Editing an antibody Fv against an HTH crp-type domain-containing protein

Target, an HTH crp-type domain-containing protein from a Gemmatimonadota bacterium: MSRRLRRVDEKVGSLVLLDVNGRVAQLLLDLADEAGSDKITRRLTHHTIAQMIGSSRETVSRTMRELVDRGYIEISRREILIRDRAALEASAGRS

Starting antibody Fv: VH: QVQLVQSGAEVKKPGESVKVSCKASGYTFTSYSLHWVRQAPGQGLEWMGWIVARRDNTQYNEKFKGRVTITADKSTSTAYMELSSLRSEDTAVYYCARAGPGRFYWGQGTTVTVSS VL: DIQMTQSPSSLSASVGDRVTITCKASQNDFLDLAWYQQKPGKAPKLLISSDNKLQSGVPSRFSGSGSGTDFTLTISSLQPEDFATYFCQQVVYTPSTFGQGTKVEIK

The target's site ran from a charged helical surface (Arg62, Arg65, Glu66, Asp69, Arg70) through a strand (Glu74, Ile75, Ser76) to loop residues Arg83 and Asp84. Numbering is sequential along each chain, not an antibody scheme. All structures and binding effects here were computed, not measured.

The first mutant combined heavy-chain N57H and light-chain T94M. Asn57 had hydrogen-bonded to the target's Arg83 backbone, while Thr94 had packed on its Glu74 and paired backbones with Ile75. This binder was predicted to engage the target far less tightly than the starting design. No reliable pose emerged, so neither edit could be singled out.

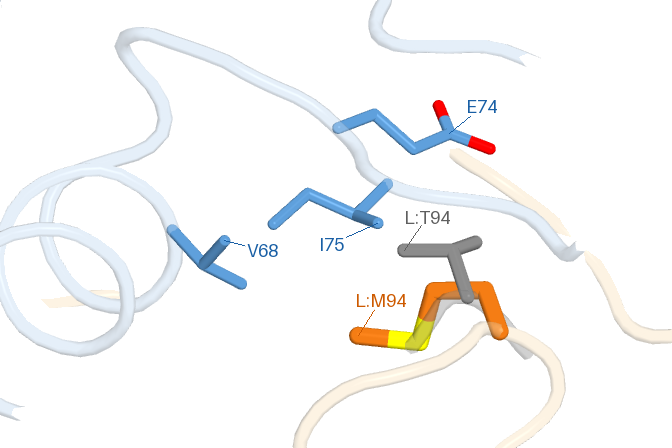
Light-chain T94M by target Val68, Glu74 and Ile75, with the old side chain gray, the new one orange and target residues blue. Only one of the repeated predictions is pictured each time, with dashes for its possible hydrogen bonds; the text follows the consensus of the predictions, so the two can differ.

Light-chain D32A and Y93R replaced a salt bridge to the target's Arg65 and packing on its Ile75 and Ser76. Introduced into the running best, still the starting design, they produced a large loss in predicted binding. The pose was uncertain. Removing an acid and adding a base may have suited this arginine-rich surface poorly.

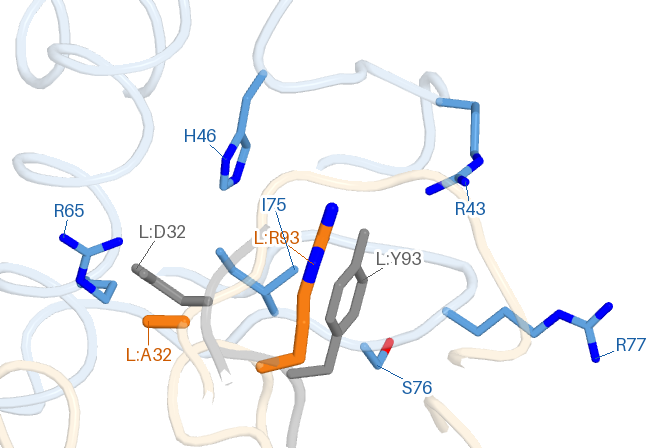
Light-chain Y93R and D32A, overlaid on the earlier pose, by target Arg65, Ile75, Ser76 and Arg77.

Heavy-chain T58Y and light-chain T94N changed two threonines whose backbones had bonded to the target's Arg83 and Ile75, respectively. Together they greatly loosened modelled binding, again leaving no dependable pose. Thr94 may have helped shape the backbone pairing, but it was never changed alone.

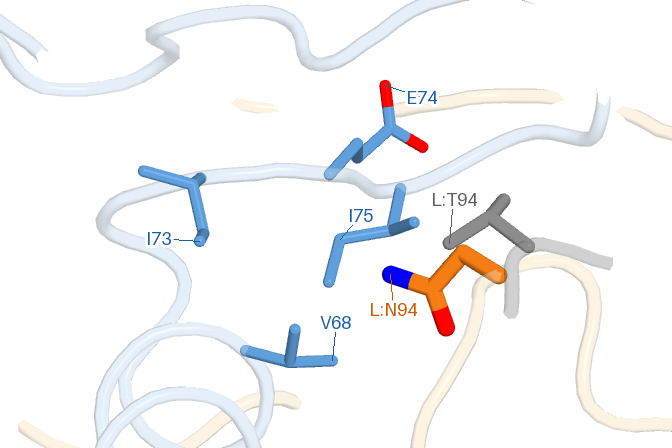
Light-chain T94N, overlaid on the earlier pose, by target Val68, Glu74 and Ile75.

Heavy-chain N57D put an acid where asparagine had bonded to the target's Arg83 backbone. In the model, it appeared to leave the binder far better at binding, and it was carried forward. Asp57 formed a salt bridge with Arg83, and heavy-chain Arg55 picked up the bond to that residue's backbone. Adding a complementary charge at almost unchanged size probably explained the gain.

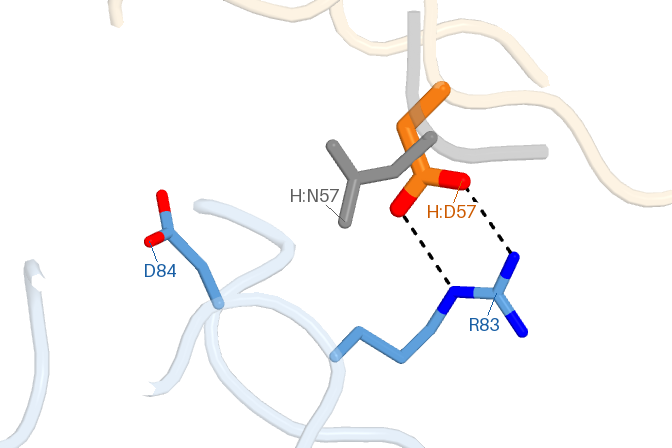
Heavy-chain N57D by target Arg83 and Asp84.

Next came heavy-chain P101G and light-chain Y93H. Pro101 had grazed the target's Asp69, and Tyr93 had lain against its Ile75, Ser76 and Arg77. The computed interaction was stronger than that of the running best, and both edits were kept. His93 packed only on Ile75, and Gly101 remained peripheral. New hydrogen bonds joined heavy-chain Gly100 to the target's Asp69 and light-chain Ser50 to its Arg65. Glycine may have let the loop settle, though the edits' contributions were not separated.

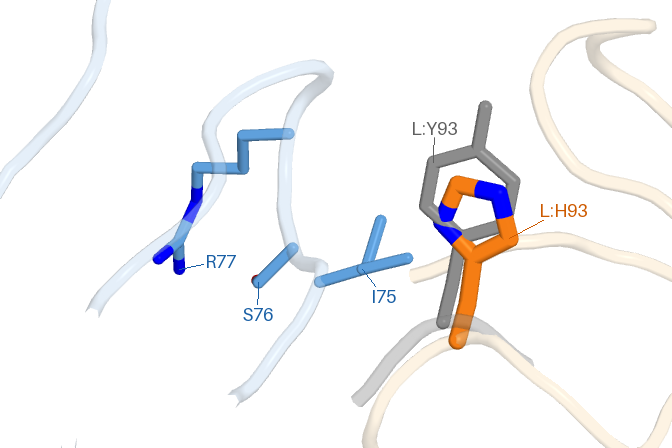
Light-chain Y93H by target Ile75, Ser76 and Arg77.

Heavy-chain S31D altered a serine that had only brushed the target's Asp69 and Arg70. The mutant was expected to roughly equal the running best and was not kept. Asp31 made just marginal contact with Arg70, so its charge apparently found no close partner.

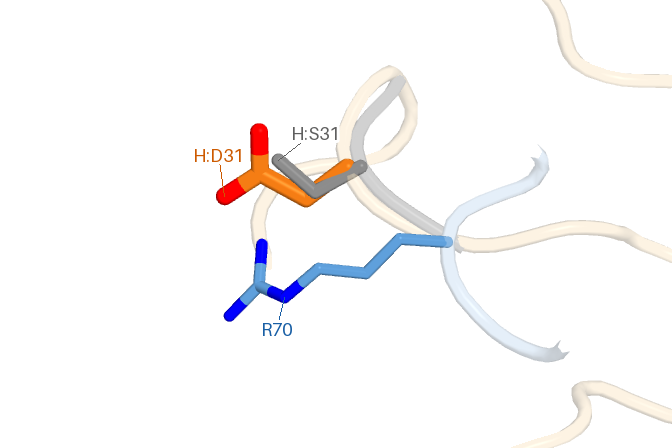
Heavy-chain S31D by target Arg70.

Light-chain D32E and V91I lengthened two residues that had packed on the target's Arg65, Asp32 also forming a salt bridge. This binder was predicted to engage the target about as tightly as the running best, which stayed in place. Glu32 retained the bridge, while Ile91 barely reached Arg65 and Asp69. Either acid seemed able to serve at position 32.

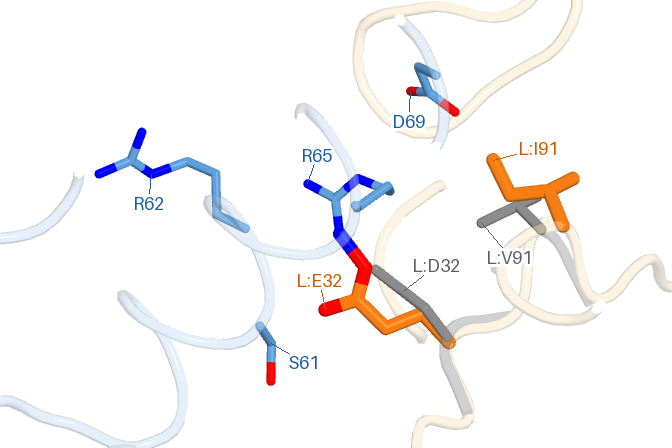
Light-chain D32E and V91I by target Ser61, Arg62, Arg65 and Asp69.

Heavy-chain D57N was paired with light-chain V92I. Asp57 had bridged to the target's Arg83, and Val92 had packed on its Arg65 and Ile75. The pair produced a loss in predicted binding. Ile92 added contacts with the target's Met64 and Val68, but Asn57 offered only a hydrogen bond to the Arg83 backbone. The extra packing probably could not repay the missing salt bridge.

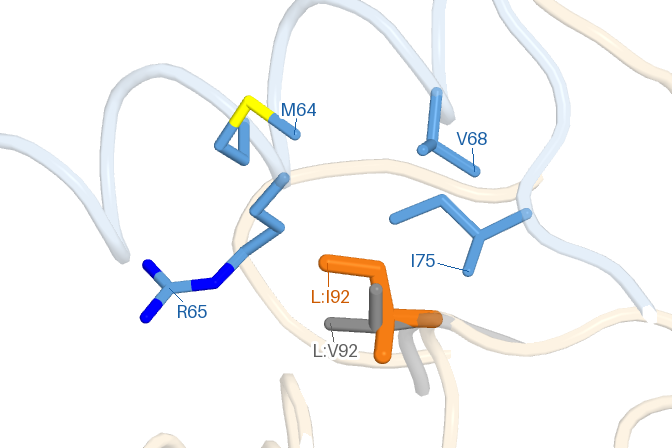
Light-chain V92I by target Met64, Arg65, Val68 and Ile75.

Light-chain D29V replaced an aspartate that had rested against the target's Arg78. The edit sharply loosened modelled binding. Val29 made no lasting contact, and neighbouring Phe30 lost its packing on the target's Leu44, Thr45 and Ile75, although light-chain Asp51 gained a salt bridge to Arg65. Valine, branched close to the backbone, may have disturbed the loop.

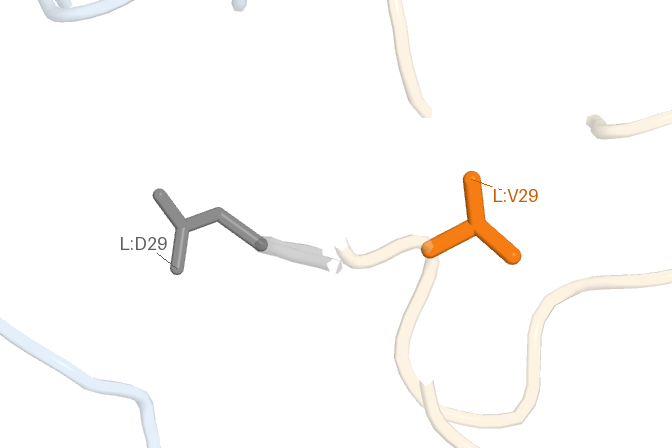
Light-chain D29V, with the old binder overlaid on the new pose and no target residue near enough to draw.

Light-chain F30Y added a hydroxyl to a ring nestled among the target's Leu44, Thr45, His46, Ile49, Met64, Ile75 and Ile80. In the model, the binder appeared no better or worse, and the edit was dropped. Tyr30 hydrogen-bonded to the Leu44 backbone but lost Ile49, Met64 and Ile80, plausibly an even trade of hydrophobic packing for a polar bond.

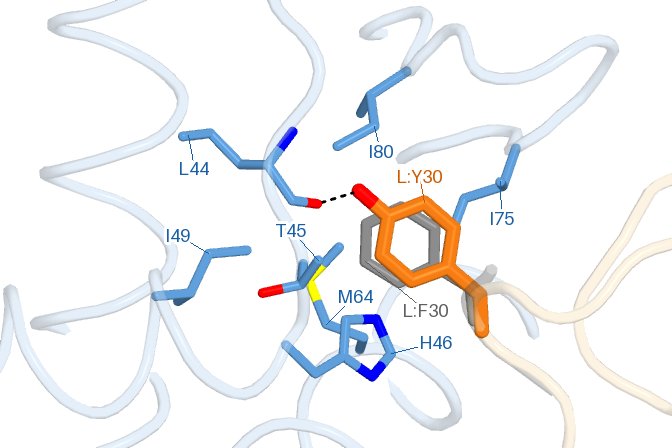
Light-chain F30Y by target Leu44, His46, Ile49, Met64, Ile75 and Ile80.

Heavy-chain S33L came with light-chain D29L. Ser33 had bonded to the target's Asp69 backbone through both its own backbone and its hydroxyl, and Asp29 had touched Arg78. The computed interaction was stronger than that of the running best, and both edits were carried forward. Leu33 kept the backbone bond and packed on Asp69 and Gly71. Leu29 made no steady contact, while light-chain Phe30 moved toward the target's Arg57 and Glu58. Either the new packing or the rearranged loop could have helped, and an acid at position 29 was evidently not essential.

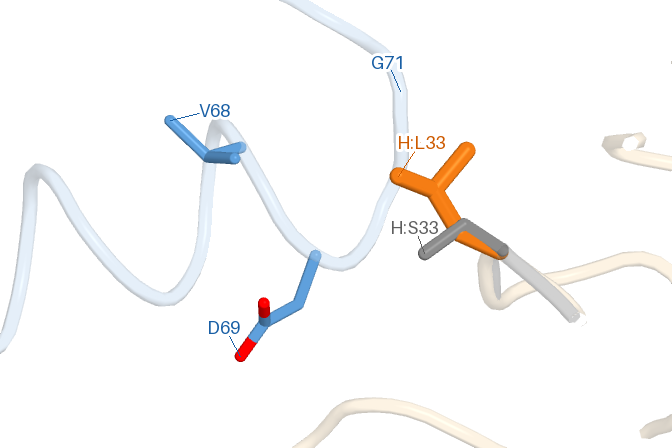
Heavy-chain S33L by target Val68, Asp69 and Gly71.

Heavy-chain V52S and light-chain F30M changed a valine that had skimmed the target's Arg70 and a ring now lying on its Arg57, Glu58 and Ser61. The mutant was expected to fall short of the running best. Ser52 had no stable contact, Met30 shifted to the target's His46, and heavy-chain Arg54 lost its hold on Arg70 and Tyr72. Val52 may have supported its loop, though losing the aromatic ring could also have mattered.

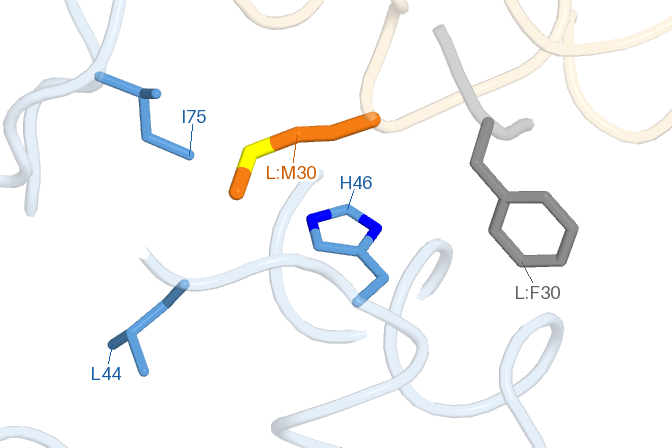
Light-chain F30M, with the old binder overlaid on the new pose, by target Leu44, His46 and Ile75.

Light-chain D51E lengthened an acid that had formed a salt bridge with the target's Arg65. This binder was predicted to engage the target about as tightly as the running best and was not kept. Glu51 made no persistent contact, so that particular bridge seemed dispensable, at least with the charge retained.

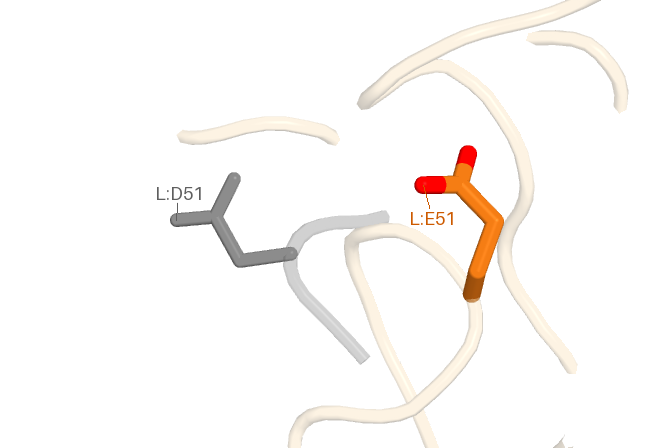
Light-chain D51E, with the old binder overlaid on the new pose and no target residue near enough to draw.

Heavy-chain D57N, this time alone, changed the salt-bridge partner of the target's Arg83. It produced a large loss in predicted binding. Asn57 hardly touched Arg83, and heavy-chain Arg55 lost its bond to that backbone. Because the two side chains are so similar in shape, this pointed to the charge as what mattered.

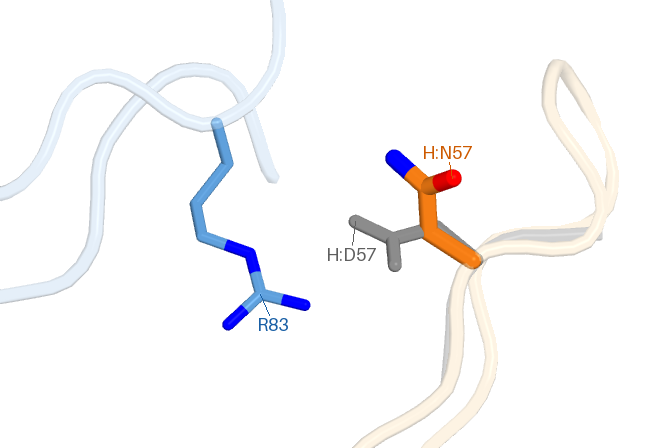
Heavy-chain D57N by target Arg83.

Heavy-chain L33V and light-chain D51Y altered the leucine on the target's Asp69 and Gly71 and the acid paired with its Arg65. Together they greatly loosened modelled binding, and the pose shifted. Val33 kept Asp69 but lost Gly71, Tyr51 found no steady partner, and hydrogen bonds to the target's Glu66 and Arg70 disappeared. Shorter reach, lost charge or both could have been responsible.

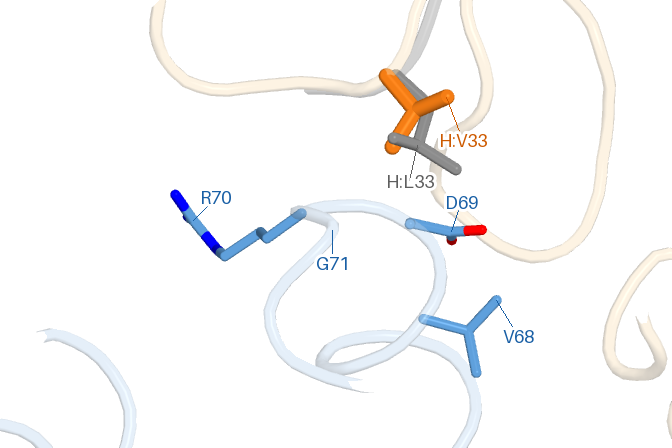
Heavy-chain L33V by target Val68, Asp69, Arg70 and Gly71.

Heavy-chain G102T and light-chain D51S both lay near the target's Arg65, which Gly102 had grazed and Asp51 had bridged. In the model, they appeared to leave the binder far worse at binding. With no trustworthy pose, crowding by threonine and loss of the acid remained only possible explanations.

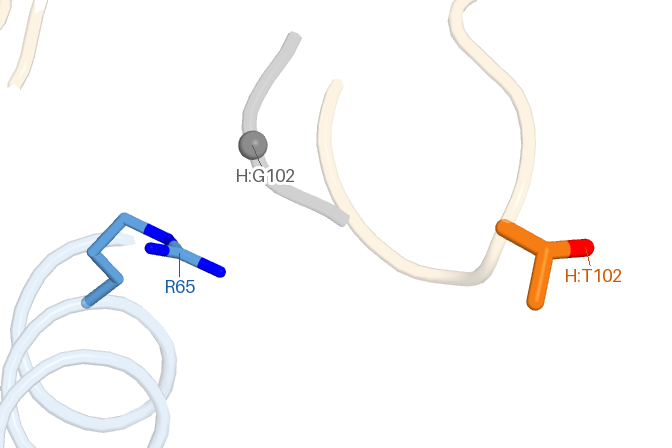
Heavy-chain G102T, overlaid on the earlier pose, by target Arg65.

Light-chain D51I swapped the same acid at the target's Arg65 for a hydrophobic side chain. The computed interaction was weaker than that of the running best. Ile51 made no sustained contact, though light-chain Val92 gained packing on the target's Ile75. Glutamate had also lacked contact yet cost nothing, so negative charge near Arg65 probably counted more than a fixed bridge.

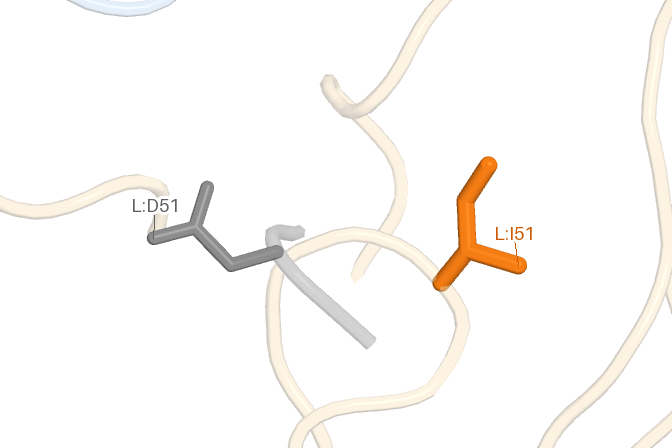
Light-chain D51I, with the old binder overlaid on the new pose and no target residue near enough to draw.

The best design overall carried heavy-chain S33L, N57D and P101G with light-chain D29L and Y93H. It was predicted to bind far better than the starting design, with a confidently modelled interface.

Final sequence: VH: QVQLVQSGAEVKKPGESVKVSCKASGYTFTSYLLHWVRQAPGQGLEWMGWIVARRDDTQYNEKFKGRVTITADKSTSTAYMELSSLRSEDTAVYYCARAGGGRFYWGQGTTVTVSS VL: DIQMTQSPSSLSASVGDRVTITCKASQNLFLDLAWYQQKPGKAPKLLISSDNKLQSGVPSRFSGSGSGTDFTLTISSLQPEDFATYFCQQVVHTPSTFGQGTKVEIK

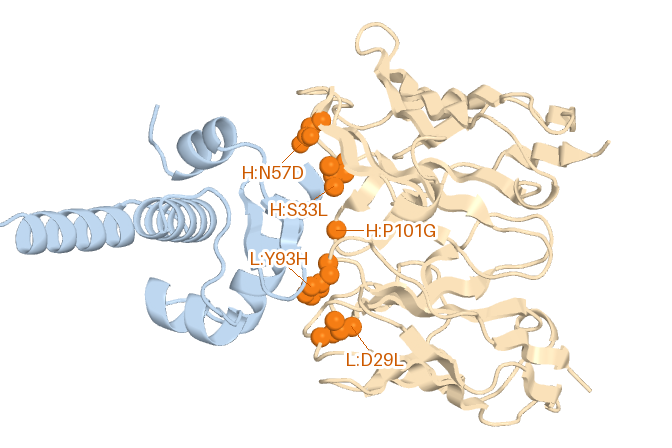
The final complex, with the target pale blue, the binder pale orange and side chains that differ from the start as orange spheres.

The predictions most clearly favored aspartate at heavy-chain 57, facing the target's Arg83, with heavy-chain Arg54 and Arg55 beside it pairing with the target's Asp84. Around the target's Arg65 they favored acids, either aspartate or glutamate, at light-chain 51 and probably 32. Along its Glu66 to Gly71, the best design used heavy-chain Tyr32 for hydrogen bonds and Leu33 for packing and backbone pairing, with glycines at heavy-chain 101 and 102 nearby. Light-chain His93 and Thr94 held the target's strand at Glu74 and Ile75, and an aromatic ring suited light-chain 30. The predictions argued against neutralizing heavy-chain 57 or light-chain 51, against valine at light-chain 29 and, less certainly because those edits came in pairs, against replacing light-chain Thr94.